The target is the protein component of ribonuclease P from Alphaproteobacteria, part of the enzyme that trims the 5′ ends of precursor tRNAs. The site combines strand residues, neighboring loops and a helix near the end of the chain shown.

The target sequence, which may be one domain of the protein, is: MPGFVLQLRPRHDGEAGMRVGFTVTKKIGNAVVRNRMKRRLRALARDLLPAHGLPGADHVLIGRSGGIERDYQALTAELVKALGRARRACQDA

The binder is a nanobody (VHH) with this starting sequence: QLQLVESGGGLVQAGGSMRLSCAASRNSSDYAMGWHRQAPGKQRELVAKIWSSYAGYADSVKGRFTISRDNTKNTVYLQMNSLKVEDTAVYYCAASSITTLARYWGQGTQVTVSS

Structure prediction before any mutation:
Amino acid sequence: MPGFVLQLRPRHDGEAGMRVGFTVTKKIGNAVVRNRMKRRLRALARDLLPAHGLPGADHVLIGRSGGIERDYQALTAELVKALGRARRACQDA
Amino acid sequence: QLQLVESGGGLVQAGGSMRLSCAASRNSSDYAMGWHRQAPGKQRELVAKIWSSYAGYADSVKGRFTISRDNTKNTVYLQMNSLKVEDTAVYYCAASSITTLARYWGQGTQVTVSS
Repeated sequence: MPGFVLQLRPRHDGEAGMRVGFTVTKKIGNAVVRNRMKRRLRALARDLLPAHGLPGADHVLIGRSGGIERDYQALTAELVKALGRARRACQDA
Repeated sequence: QLQLVESGGGLVQAGGSMRLSCAASRNSSDYAMGWHRQAPGKQRELVAKIWSSYAGYADSVKGRFTISRDNTKNTVYLQMNSLKVEDTAVYYCAASSITTLARYWGQGTQVTVSS
């Protein structure tokens, strides 16, 4: 994913909820750039995890430099695709 | 690479119980795990799956089989109760990476249910 990395970790605590985290390193840019990237990743998660996320998992979105100026709808499509692959792996276990 | 070894199969009378184990060669807590079975002349079918603490079952085994995992032992279990002759099959353990979609299979363990 040029805009971000998605890390998924199952919790083994019996809790059904989804958790989400965001990482934007200093390599991405200055504080203004990093804060904008964090806002974009939070918006993606808010918009997409309710319908597409994995119950009982921690979802970590790690910002990448390619995502700083990437079209938001492209980021959306990429996250939906990544989550869909993960859900299918769980279903087809 | 992840290696899976099934154990616990054998011969059991109808109505009986049996527990299968699947030991992973290394940490498997991030994998979706499943049990599949293949009876003679039939296609392999998913029997039970587990992701995190969520389990799913084929309709034919609901209420009789229970999947569980012990992450401290890198082991997944299938508890099979009220066994029927129709449950006779080779049972395979599978692990699927949710990030790469790579899938790993064990060699299988035979379960034979006699009447």

Numbering is sequential along each chain and follows no antibody scheme. Every structure and outcome here comes from prediction, not from measurement.

At the start, binder W51 in CDR2 lies against target P10, L54 and C90, with binder K49, S52 and Y54 engaging residues nearby. CDR1 meets target R9, P10, H12 and C90, while CDR3 reaches target L8 and the helix carrying R85 to D92. Each variant is compared with the parent sequence, meaning the best design up to that point.

What does I98V do in the binder's CDR3?

The substitution is predicted to be beneficial and enters the parent sequence. Isoleucine rests against target L8, A86 and A89; valine keeps L8 and A86 and trades A89 for C90. Binder T99 also gains a hydrogen bond to the backbone of target L8. A smaller hydrophobic side chain may let the loop settle better between strand and helix.

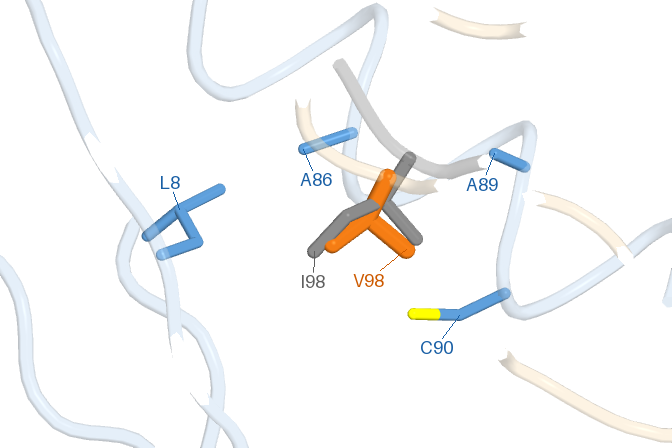
I98V beside target L8, A86, A89 and C90, with the old side chain gray, the new one orange and target residues blue. Throughout, dashed lines are the polar contacts of just the one model drawn; the discussion ignores those that don't recur across predictions.

How do A94V and R103T, at opposite ends of CDR3, fare together?

The calculation disfavors the pair, and the parent sequence stays. Binder position 94 only grazes target A93 as either alanine or valine. Binder R103 hydrogen-bonds to the backbone of target D92 and A93, whereas the shorter threonine makes no lasting contact. That loss plausibly outweighs a new bond from binder W51 to the backbone of target P55, though neither substitution is tested alone.

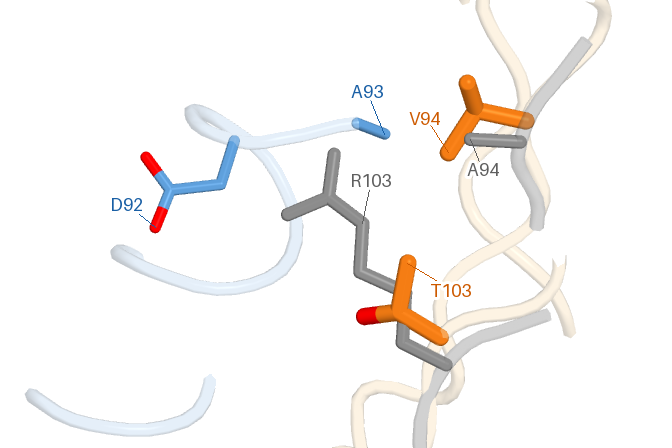
R103T and A94V near target D92 and A93.

What follows from W51I with S52A in CDR2?

This variant is predicted to be strongly deleterious and is dropped. In the parent, the tryptophan ring covers target P10, L54 and C90, and the serine hydrogen-bonds to the backbone of target R11 and G56. The variant cannot be placed reliably on the target. Losing the broad ring, the hydroxyl or both could be responsible.

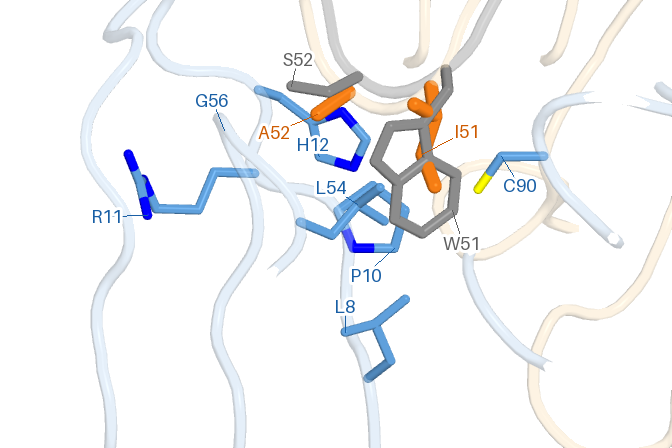
W51I and S52A among target P10, R11, L54, G56 and C90.

What if CDR2 takes S52M and Y54K?

The combination is strongly disfavored and is not kept. Methionine touches target P10 and R11 in place of serine's hydrogen bonds, and lysine retains none of tyrosine's contact with target A16 and P55. Binder R69 and N71 also stop resting against target H12, although binder S96 gains contact with target A89. Together, the long, flexible side chains seem to fit these target loops poorly.

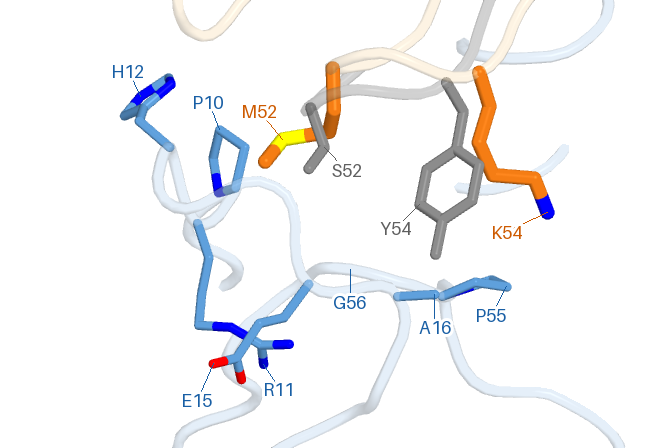
S52M and Y54K with target P10, R11, A16, P55 and G56.

How does S52D perform on its own?

It is predicted to be strongly deleterious, so serine stays. No dependable binding arrangement emerges for the variant. Serine sits close to the backbone of target R11 and G56, where aspartate would add bulk and a negative charge that is probably costly to bury.

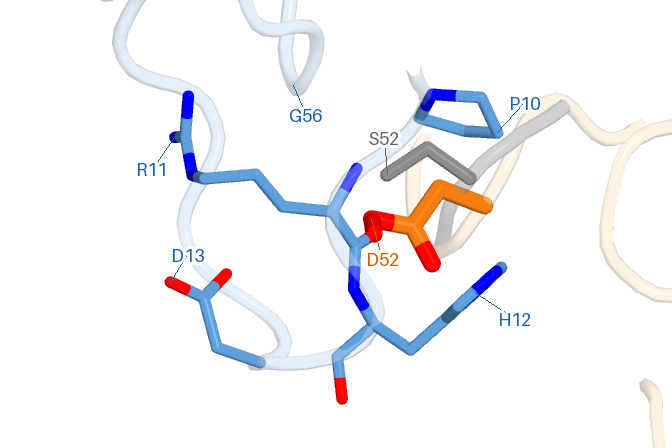
S52D near target P10, R11, H12 and G56.

What is the effect of T99H in CDR3?

The substitution is predicted to be neutral, and the parent sequence keeps threonine. Histidine preserves the hydrogen bond to the backbone of target L8 and also leans against that residue. Meanwhile, binder V98 loses contact with target C90, so the gain and loss may roughly cancel.

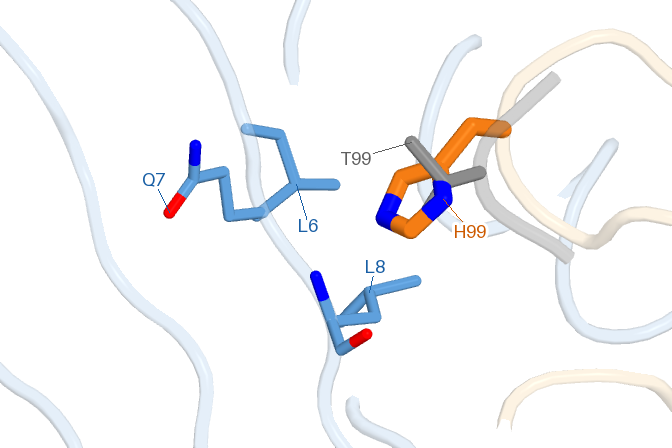
T99H alongside target L6, Q7 and L8.

What comes of A32S in CDR1?

The calculation strongly disfavors it, and alanine remains. The alanine methyl group sits against target C90, and with serine the model finds no convincing complex. Since only a hydroxyl is added, a reasonable inference is that this snug, nonpolar spot cannot satisfy a polar group.

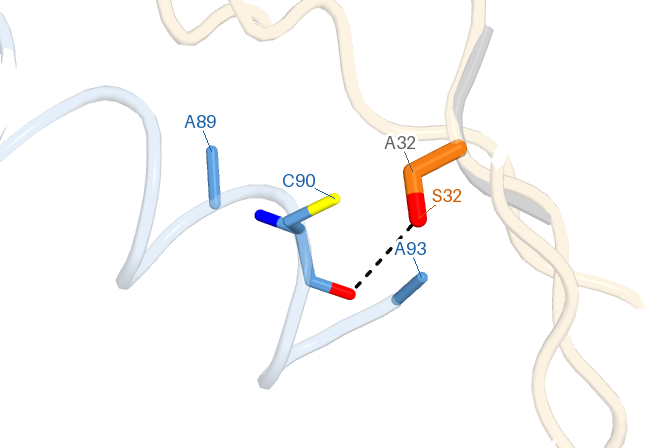
A32S facing target A89, C90 and A93.

How does CDR3 respond to S96T?

The predicted effect is neutral, and the substitution is not carried forward. Serine and threonine both merely brush target A89 and A93. Elsewhere, binder S52 loses its bonds to the backbone of target R11 and G56, and binder Y54 loses contact with target A16. The contacts do not explain why these losses cost so little, which cautions against treating any one bond as essential.

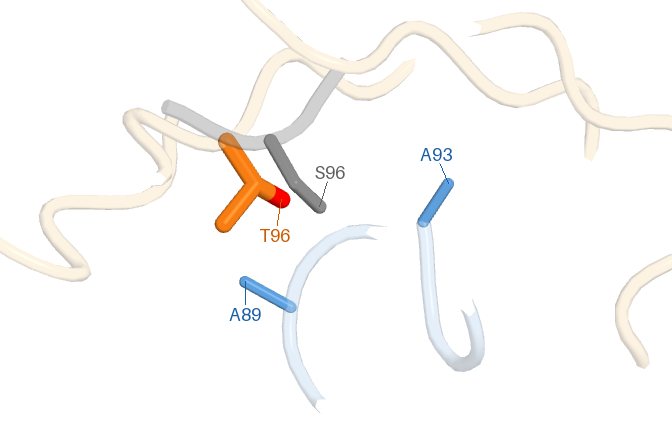
S96T next to target A89 and A93.

And what about S96W at the same position?

Tryptophan is predicted to be strongly deleterious and is set aside. Serine lies just at the edge of target A89 and A93, and the variant has no trustworthy placement. Given that threonine is tolerated, the likely problem is too little room for a large ring beside the helix.

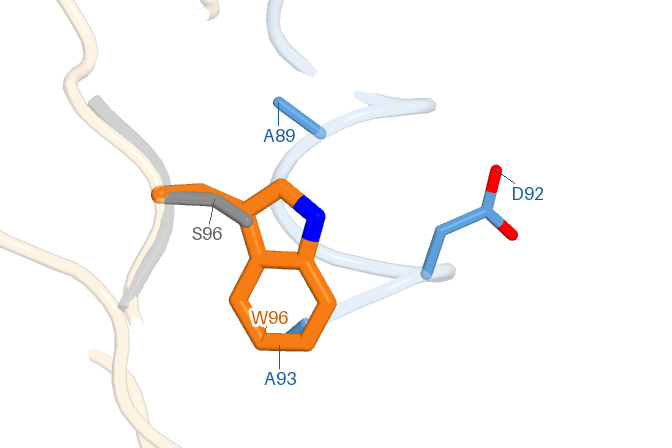
S96W laid onto the parent's pose, with target A89, D92 and A93.

What happens when W51Y accompanies S96F?

The pair is strongly disfavored, leaving the parent sequence unchanged. The modelled complex is too uncertain to yield new contacts. Tyrosine offers less surface than tryptophan to target P10, L54 and C90, while phenylalanine may crowd target A89 and A93. Because a large ring at binder position 96 is already disfavored alone, this variant cannot show whether Y51 is tolerated.

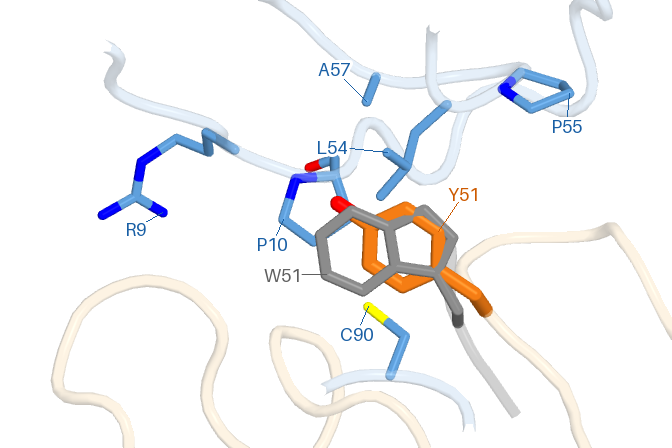
W51Y among target R9, P10, L54, P55 and C90.

Where do L101E and R103N in CDR3 leave the design?

Together they are predicted to be strongly deleterious, and neither is kept. In the parent, leucine lies along target R85 and arginine bonds to the backbone of target D92 and A93. Glutamate might seem a natural partner for target R85, but no reliable complex supports that pairing. Shortening binder position 103 or making the loop more negative may contribute.

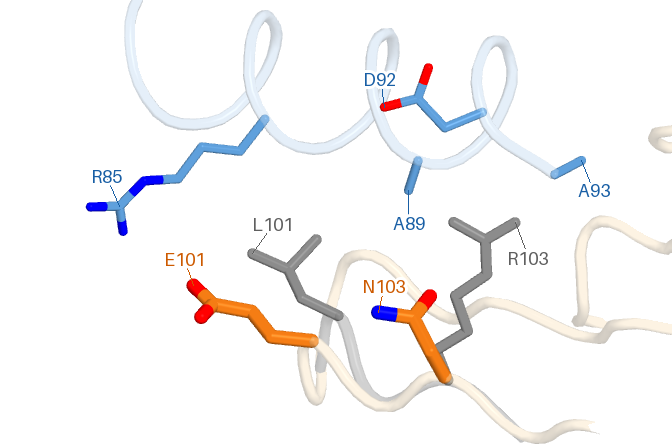
R103N and L101E laid onto the parent's pose, with target R85, A89, D92 and A93.

What results from S29D in CDR1 with L101G in CDR3?

The calculation strongly favors this variant, and both substitutions enter the parent sequence. Binder S29 uses its backbone to hydrogen-bond to target H12, whereas D29 rests against target P10. Glycine retains only a trace of leucine's contact with target R85.

Other contacts shift too. Binder W51 gains contact with target R9 and a bond to the backbone of P55, while binder S52 settles against target G56 and gives up its bond to R11. Binder D30 loses its salt bridge with target R9 and its contact with P10. The benefit may come from reseating the interface around CDR2, but it cannot be assigned to either substitution alone.

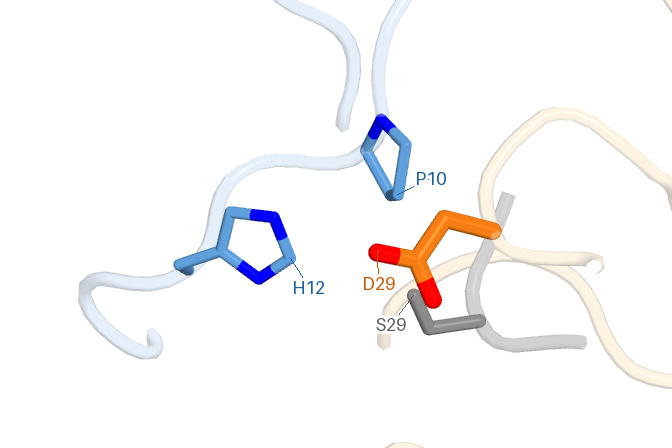
S29D beside target P10 and H12.

What does the charge reversal K49E do in CDR2?

It is predicted to be strongly deleterious, so lysine is retained. Lysine hydrogen-bonds to the backbone of target Q91, and the variant finds no well-defined position. Exposed carbonyl oxygens at the end of a helix generally suit a positive donor; glutamate cannot donate that bond and is probably repelled.

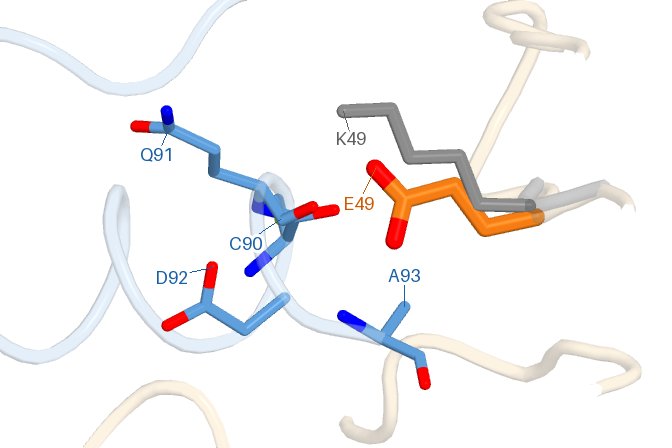
K49E laid onto the parent's pose, with target C90, Q91, D92 and A93.

How does a variant carrying A32M and V98I compare?

It is strongly disfavored and goes no further. In the parent, binder A32 touches target C90 and binder V98 now meets target L8, L54 and A86. The variant's own contacts cannot be read with confidence. Both substitutions enlarge hydrophobic side chains that already touch the target, so overcrowding is plausible, though their shares are unknown.

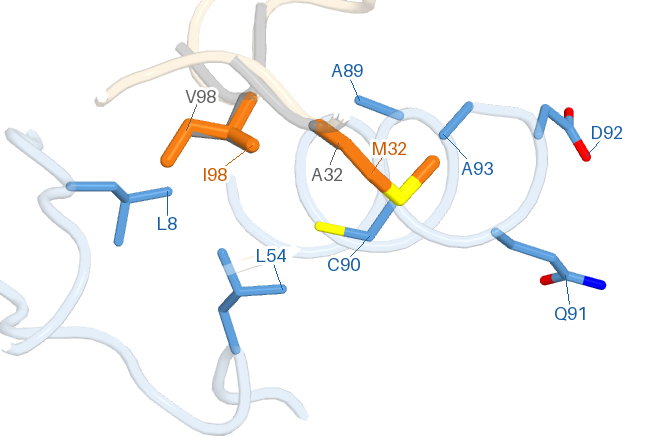
V98I and A32M laid onto the parent's pose, with target L8, L54, A89 and C90.

What if V98I is paired with D29A?

This pair is predicted to be strongly deleterious, and the parent sequence stands. Alanine gives up contact with target P10 and bonds through its backbone to H12. Isoleucine keeps target L8 but exchanges L54 and A86 for P10. Binder W51 and S52 lose their close fit against target R9 and G56, respectively, despite new contacts from binder S52, R69 and N71 to the target's R11–H12 loop. The pattern suggests a partial return to the starting arrangement.

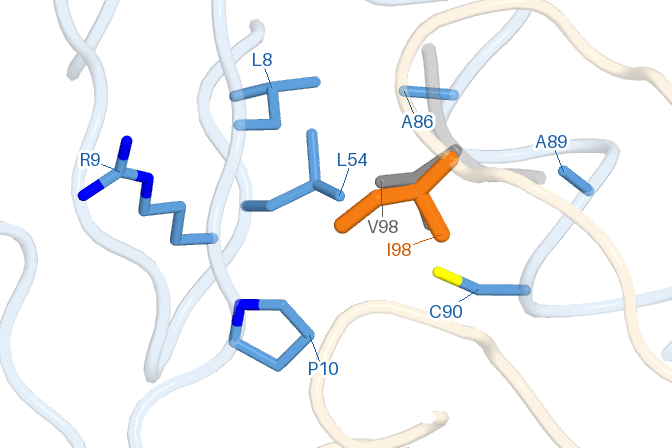
V98I among target L8, P10, L54 and A86.

How does T99H behave in the parent sequence containing D29 and G101?

Here it is predicted to be beneficial and is carried forward. Threonine in this parent bonds through its backbone to target R85. Histidine keeps that bond, lies against target Q7 and L8, and adds a bond to the L8 backbone. Binder S52 and N71 also gain bonds to the target R11 backbone and to H12, respectively. The same substitution is neutral in the earlier parent, perhaps because threonine there already supplies the bond to L8.

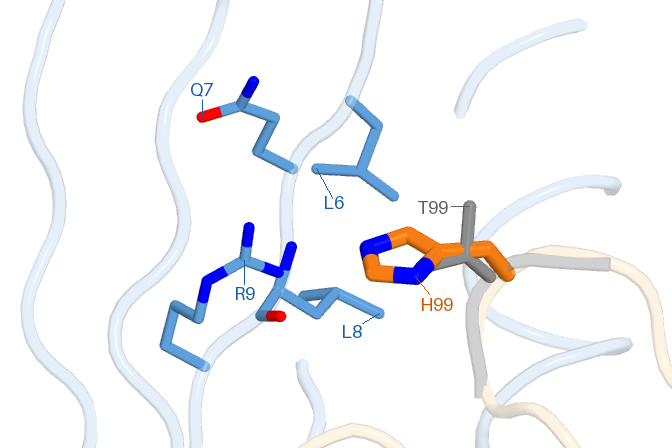
T99H alongside target L6, Q7, L8 and R9.

The best design overall carries S29D, I98V, T99H and L101G, and the calculation strongly favors it over the start. Its interface is modelled with confidence, although whether it really binds is unknown.

Its sequence is: QLQLVESGGGLVQAGGSMRLSCAASRNSDDYAMGWHRQAPGKQRELVAKIWSSYAGYADSVKGRFTISRDNTKNTVYLQMNSLKVEDTAVYYCAASSVHTGARYWGQGTQVTVSS

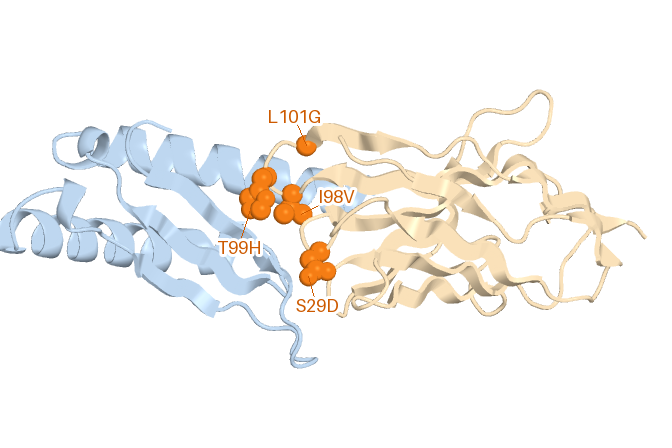
The whole final complex, with the target pale blue, the binder pale orange and side chains that differ from the start as orange spheres.

Against this target, the predictions favor a closely fitted hydrophobic center. Binder W51 spreads a broad ring over target R9, P10, L54 and C90, a small nonpolar A32 meets target C90, and a compact V98 fits against target L8, L54 and A86.

Around that center, the favored binder hydrogen-bonds to exposed target backbone. A small, uncharged S52 and an aromatic Y54 engage the loops, while H36 and the long, positive K49 and R103 reach target Q91 to A93. The evidence for W51, Y54 and R103 rests on contacts and paired substitutions, so their individual requirements are less certain. Binder D29 and G101 are favored as a pair, and in their presence so is H99, which links the target's strand and helix.

The predictions argue against negative charge at binder positions 49 and 52, a hydroxyl at 32, a large ring at 96 and the extra bulk of isoleucine at 98. They favor small side chains where the fit is close and hydrogen-bond donors where the target's backbone is exposed.